# Mutating a nanobody against tryptophan synthase subunit beta

The target is tryptophan synthase subunit beta from Cellvibrio, possibly just one domain of it: MVYVERDQQQRLLRVSYEPFEGMNEVLAIESPELHDWLKTKEEVKARLDSLNSSDLELVRVLEDVVIVLVDRGVIQYTDLPEAARTKLDQRAIARADLEGLTHEVDVKP

The binder starts as this nanobody: QVQLQESGGGLVQPGGSLRLSCAASGDNVVVRDVGWYRQSPGKQRELVATIIGFHITRHVYSVKGRFTISRENAKNAWYLQMNSLKPEDTGVYYCHARSIFNPDSWGQGTQVTVSS

Predicted structure:
Amino acid sequence: MVYVERDQQQRLLRVSYEPFEGMNEVLAIESPELHDWLKTKEEVKARLDSLNSSDLELVRVLEDVVIVLVDRGVIQYTDLPEAARTKLDQRAIARADLEGLTHEVDVKP
Amino acid sequence: QVQLQESGGGLVQPGGSLRLSCAASGDNVVVRDVGWYRQSPGKQRELVATIIGFHITRHVYSVKGRFTISRENAKNAWYLQMNSLKPEDTGVYYCHARSIFNPDSWGQGTQVTVSS
């Protein structure tokens, strides 16, 4: 059994396994309404996660686009503002570290 | 596919110099990061020098000040200038690249031998 609070439109507002202040109904765990509510919450979370993942992929694509444009002579790397170059360099280093392309530089033997 | 070919290896006396060259070929070759590795007999392959992206260079400590990596942007070629060579620099040198299409490409290796 779960404890629920409904809004004025009788939609599930809050669900808990324990009694809470503001609860106004009890539902069975196997209730179809509870299942639909949980599915909707999972769908919203999945959409938010997909947007965050898409933003990270767009930033990776940006590095590749700059590489292609410079390779094809459309721009020179020095055409970019210093702030943009600093960010791209920082990303290139971080990417190379994750891919195992860099090693620690010994400052002394 | 990116294909890499090394050249410039050989036998040299201690204190001498060699220049290794790597040429990349293939359709739409766009290399992102380039480097040189070496392997001495009985040891693991080790990084020697790398260029990350367009200009960020790194050298392993044992070669810093003696070896210089450089890249010729228009030719998809990079080089390792090796000065003040020591017997411990002996090994097989491999060029390495990561392109935007493939994460790893390796050359077949070129032998560098430093001895009297």

The site spans a helical stretch of the target from E63 to R72, nearby Y77, a second helical stretch from L88 to E99, and a loop and strand from L101 to P109. It mixes nonpolar side chains, such as I67, V68 and L101, with charged ones, such as D64, D89 and R95.

All structures and binding effects here are computed, not measured. Each design is made from the best so far, the working design, and compared with it. Mutations are always in the binder, and numbering runs sequentially along each chain, without an antibody scheme.

## R32H, I52G and F54L

We begin with R to H at position 32, I to G at position 52 and F to L at position 54. R32, in CDR1, forms a salt bridge with target E99. In CDR2, I52 rests on target A92, A96 and T102, and F54 on V66, I67, V70 and Y77.

Predicted binding is weaker, and no reliable pose emerges. Shrinking two nonpolar side chains may remove too much contact.

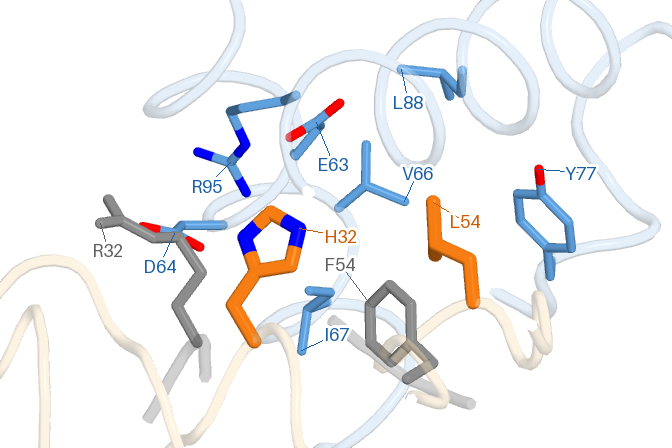
R32H and F54L near target I67, Y77 and R95, with old side chains gray, new ones orange and target residues blue. Here and below, any dashes link polar atoms that lie close in one sampled model; some don't hold up in repeat predictions, and the text doesn't count them.

## V30R, H55N and R58V

This design has V to R at position 30, H to N at position 55 and R to V at position 58. V30 touches target V68 and D71, H55 lies against Y77 and hydrogen-bonds to D89, and R58 only grazes the target.

Computed binding goes down. The binder cannot be placed confidently, so the cause stays open.

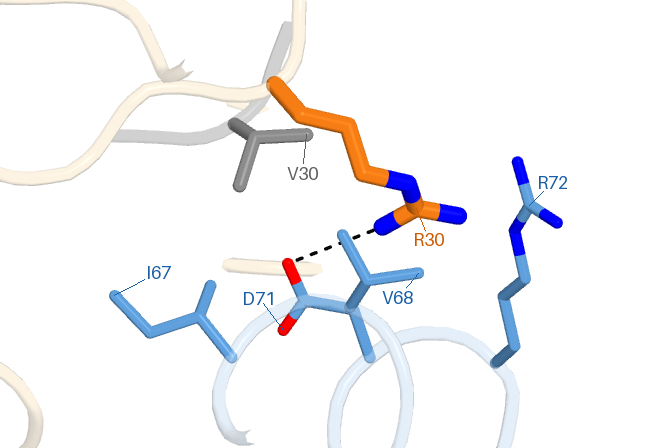
V30R beside target V68, D71 and R72.

## V30S, R32Q and D33N

CDR1 takes V to S at position 30, R to Q at position 32 and D to N at position 33. V30 sits on target V68, while R32 and D33 pair with target E99 and R95, respectively.

The set is predicted to be harmless, though no real gain, and is not kept. S30 hydrogen-bonds to target D71, Q32 touches I67 and N33 touches L101. The lost salt bridges may be worth little, since each old residue also sat near a like charge.

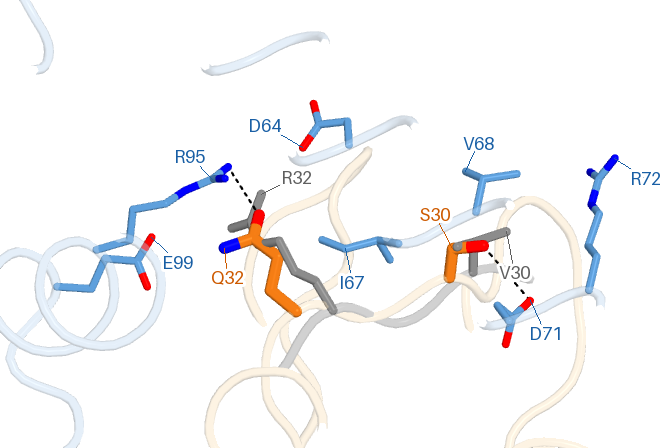
V30S and R32Q near target I67, D71 and E99.

## R32D and D33Y

Here R to D at position 32 and D to Y at position 33 replace the same partners of target E99 and R95.

Computed binding barely moves, and the starting sequence stays. D32 hardly reaches the target, Y33 leans on target L101, and other binder residues pick up V105. Again, the two original charges look dispensable.

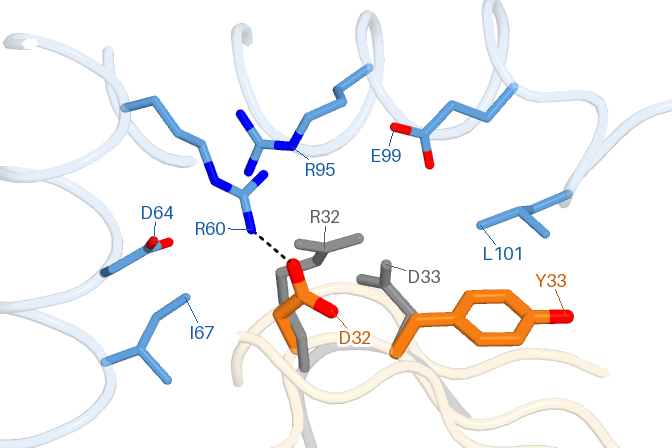
R32D and D33Y near target R95, E99 and L101.

## R32N and R98N

R to N at position 32 comes with R to N at position 98, in CDR3. Both arginines form salt bridges with target E99, and R98 also touches L101.

This is a poorer predicted binder, with no dependable pose. Since R32 has been replaced before without cost, suspicion falls on losing R98, or on leaving E99 with neither partner.

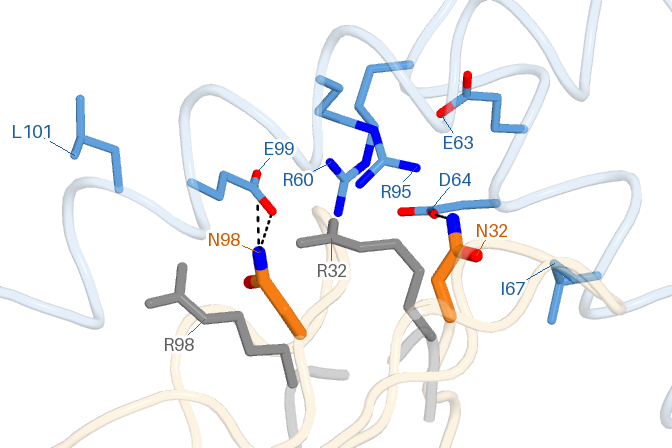
R32N and R98N near target E99 and L101.

## R32I and I56F

Next come R to I at position 32 and I to F at position 56. Besides its salt bridge, R32 touches target I67 and R95, while I56 in CDR2 lies against D89 and I93.

The design is inferior by the score, and its pose is uncertain. A phenyl ring may be too bulky at 56, although I32 could also contribute.

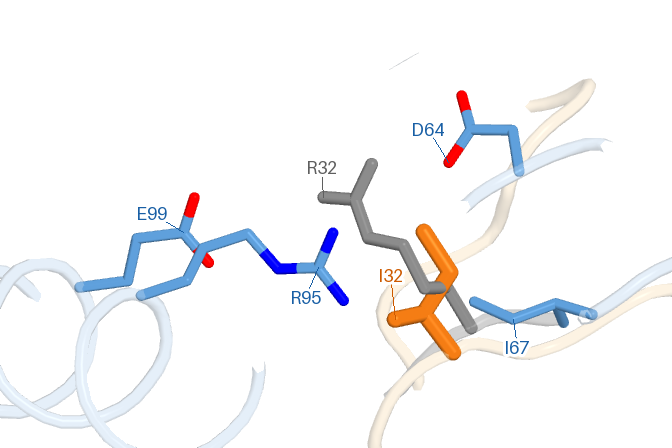
R32I near target I67, R95 and E99.

## F54I and I100V

Two nonpolar residues shrink: F to I at position 54 and I to V at position 100. F54 covers target V66, I67, V70 and Y77, and I100 in CDR3 touches D64 and I67.

Predicted binding is stronger, and this becomes the working design. I54 keeps all but V66, and V100 keeps D64. Binder R32 switches its salt bridge from target E99 to D64, binder N28 hydrogen-bonds to R72, and binder F101 meets V68. The smaller side chains may let the neighboring loops settle closer.

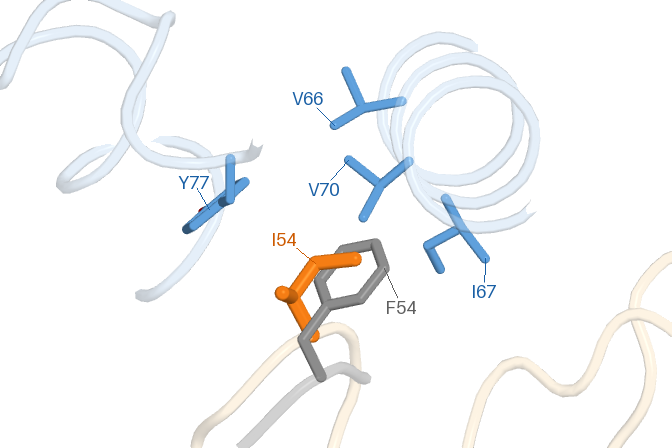
F54I among target V66, I67, V70 and Y77.

## H55R, R58Y and F101Y

The mutations are H to R at position 55, R to Y at position 58 and F to Y at position 101. H55 holds target Y77 and D89, R58 has no lasting contact, and F101 rests on V68.

Together they are predicted to be harmful. The pose shifts, Y58 reaches target T102, and Y101 only brushes V68. R55 forms a salt bridge with target D89 but approaches R85, whose positive charge may offset the gain.

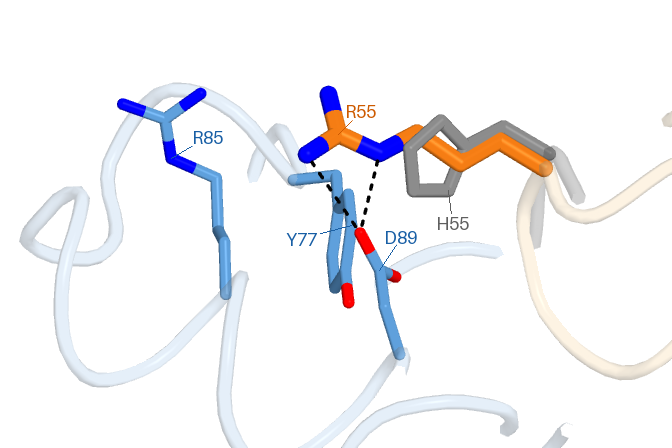
H55R near target Y77, R85 and D89.

## I56Y and F101Y

Now I to Y at position 56 accompanies F to Y at position 101. I56 contacts target D89 and I93, and F101 contacts V68.

Computed binding goes down sharply, leaving no trustworthy pose. Both designs with a ring at 56 have lost ground, which suggests crowding, but so have both with Y101.

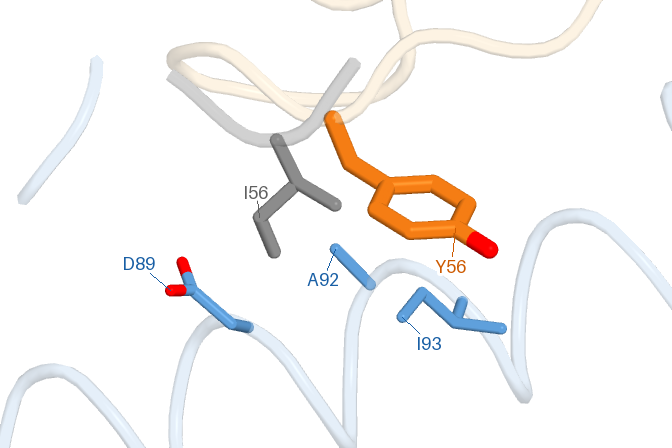
I56Y near target D89, A92 and I93.

## V30P and R98K

This design pairs V to P at position 30 with R to K at position 98. V30 touches target V68 and D71, and R98 forms its salt bridge with E99.

The result is a poorer predicted binder. P30 keeps both contacts, but K98 scarcely reaches target E99, and binder F101 leaves V68. Lysine keeps the charge, yet may lack the reach and broad hydrogen-bonding tip of arginine.

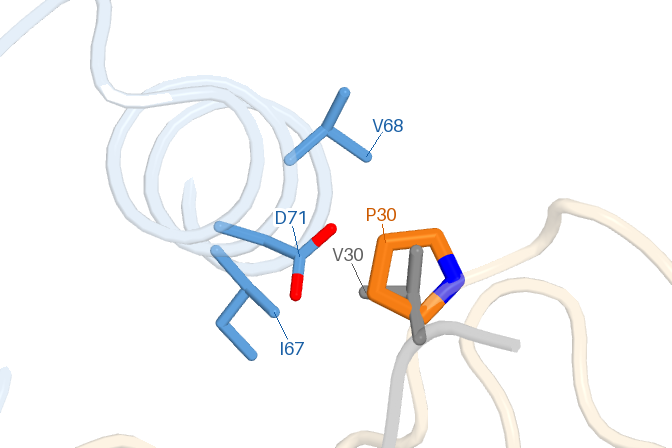
V30P beside target I67, V68 and D71.

## T50L and G53F

CDR2 receives T to L at position 50 and G to F at position 53. T50 makes no consistent contact, and G53 only skims target E63, I67 and R95.

The pair is superior by the score and joins the working design. L50 meets target L101, while F53 nestles among E63, V66, I67, Y77, L88 and A92. Binder I54 gives up I67 and V70, but filling a largely nonpolar space between the helices probably outweighs that.

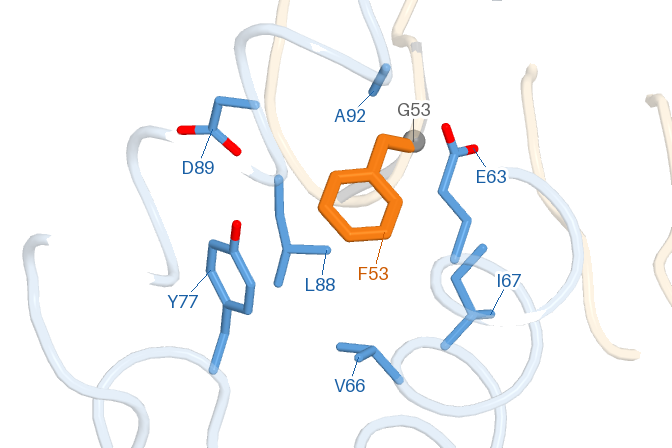
G53F among target I67, Y77, L88 and A92, with the old binder laid onto the new pose.

## R32N and F53Y

Here we have R to N at position 32 and F to Y at position 53. R32 pairs with target D64, and F53 sits between the helices.

Predicted binding is much weaker. N32 hydrogen-bonds to target D64, and Y53 to the backbone of E63, but the ring loses V66 and L88. The added hydroxyl may pull it out of its best fit, and the lost salt bridge may matter too.

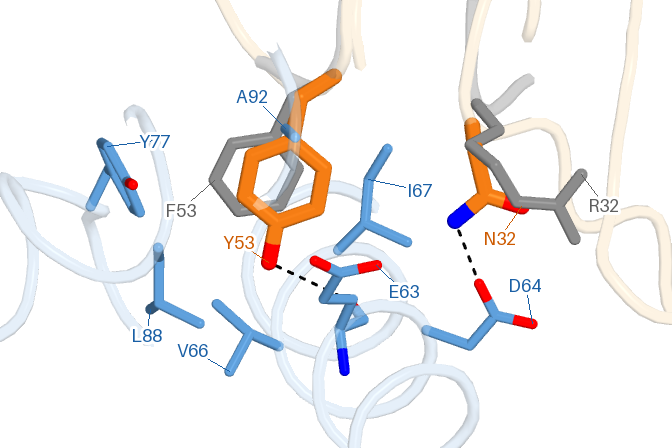
F53Y and R32N near target E63, D64 and L88.

## L50A and F53M

L to A at position 50 is combined with F to M at position 53. L50 touches target L101, and F53 reaches from V66 across to Y77 and L88.

Computed binding goes down steeply. A50 has no stable contact, and M53 loses target Y77 and L88. Both changes plausibly leave nonpolar surface uncovered.

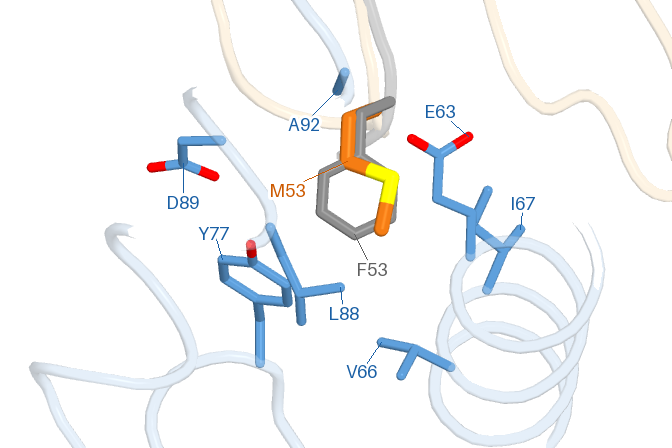
F53M among target V66, I67, Y77 and L88.

## D33N, R58L and S99P

This design carries D to N at position 33, R to L at position 58 and S to P at position 99. D33 pairs with target R95 near E99, R58 grazes I93 and T102, and S99 in CDR3 has no regular contact.

It is a better predicted binder and becomes the working design. L58 settles on target L101 and V105, binder I54 regains I67 and V70, and binder I56 reaches P109. Neither N33 nor P99 holds steady contact. Leucine's fit to the nonpolar patch is a likely reason, though proline could also help by stiffening CDR3.

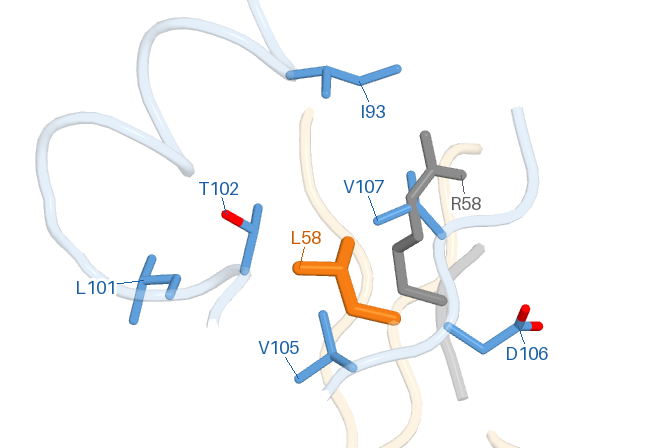
R58L near target L101, T102 and V105.

## N28H and F53M

N to H at position 28, in CDR1, comes with F to M at position 53. N28 hydrogen-bonds to target R72, and F53 contacts E63, I67, Y77, L88 and A92.

The combination is predicted to be very harmful. H28 loses the hydrogen bond, while M53 keeps all those neighbors and adds V66. The contacts hardly explain so large a drop, though a flexible chain may fill the space less well than a ring.

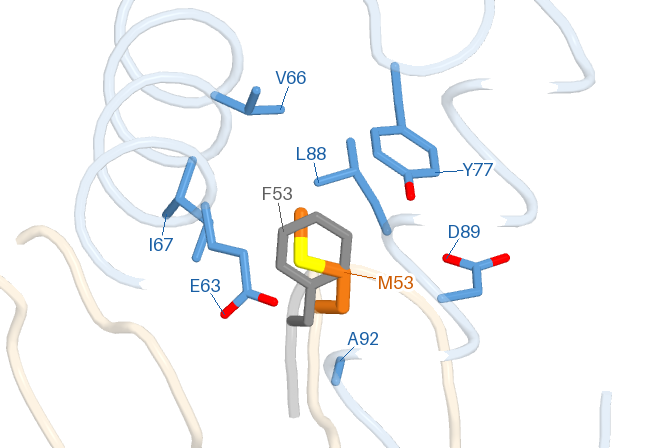
F53M among target I67, Y77, L88 and A92.

## V30K and I52D

Two charges enter: V to K at position 30 and I to D at position 52. V30 rests on target V68 and D71, and I52 lightly touches A92, I93 and A96.

The design is far inferior by the score, with no convincing pose. Putting charges against nonpolar surface probably costs them their contact with water for little return.

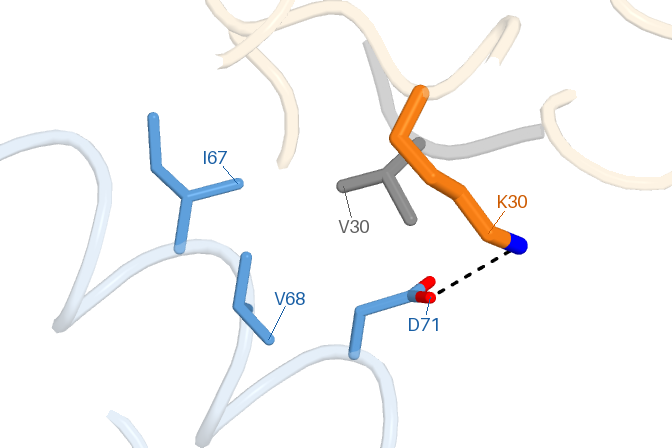
V30K beside target I67, V68 and D71.

## I52V, F53L and I54L

CDR2 takes I to V at position 52, F to L at position 53 and I to L at position 54. I52 skims target A92, F53 lies between the helices, and I54 touches I67, V70 and Y77.

Predicted binding is far weaker. V52 touches target A92, L53 trades E63 for D89, and L54 loses Y77. The pose shifts, breaking the backbone hydrogen bond from binder T57 to target K108. All three remain nonpolar, so shape seems to matter as well.

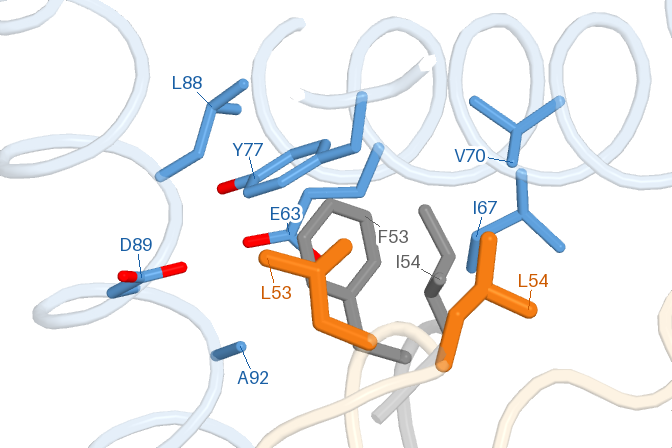
F53L and I54L near target I67, V70 and Y77.

## What this target wants from a binder

The best design overall combines F54I and I100V, T50L and G53F, and D33N, R58L and S99P: QVQLQESGGGLVQPGGSLRLSCAASGDNVVVRNVGWYRQSPGKQRELVALIIFIHITLHVYSVKGRFTISRENAKNAWYLQMNSLKPEDTGVYYCHARPVFNPDSWGQGTQVTVSS

It is a far better predicted binder than the start, with a moderately confident modelled interface. Its mutations arrived in groups, so none earns the credit alone.

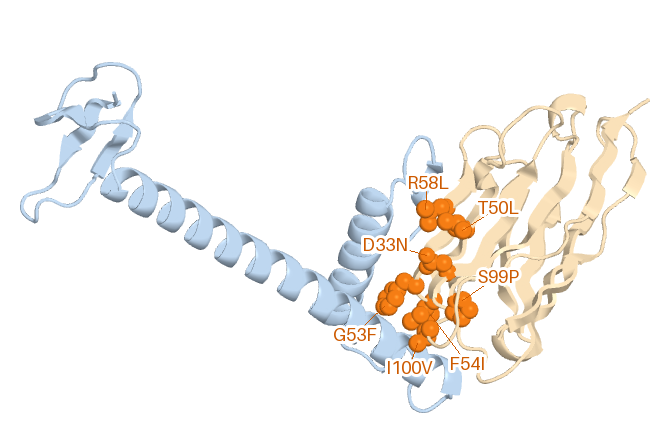
The whole final complex, with the target pale blue, the binder pale orange and side chains that differ from the start as orange spheres.

The predictions favor a nonpolar CDR2 at the center. Binder F53 fills the space by target I67, Y77, L88 and A92, with I54 alongside on V70. Leucines at 50 and 58 cover target L101, and I56 rests on I93. Binder T57, H59 and Y61 add backbone hydrogen bonds along target E104 to K108.

Around that center, they favor compact valines at 30 and 100, F101 on target V68, and a few polar pairs: binder N28 with target R72, H55 with D89, K64 with D106 and R98 with E99. Binder R32 ends up paired with target D64, although the original charges at 32 and 33 looked optional.

With the caveat that no mutation was tried alone, the predictions argue against Y, M or L in place of F53, rings at 56, tyrosine at 101, charges at 30 or 52, and replacing R98.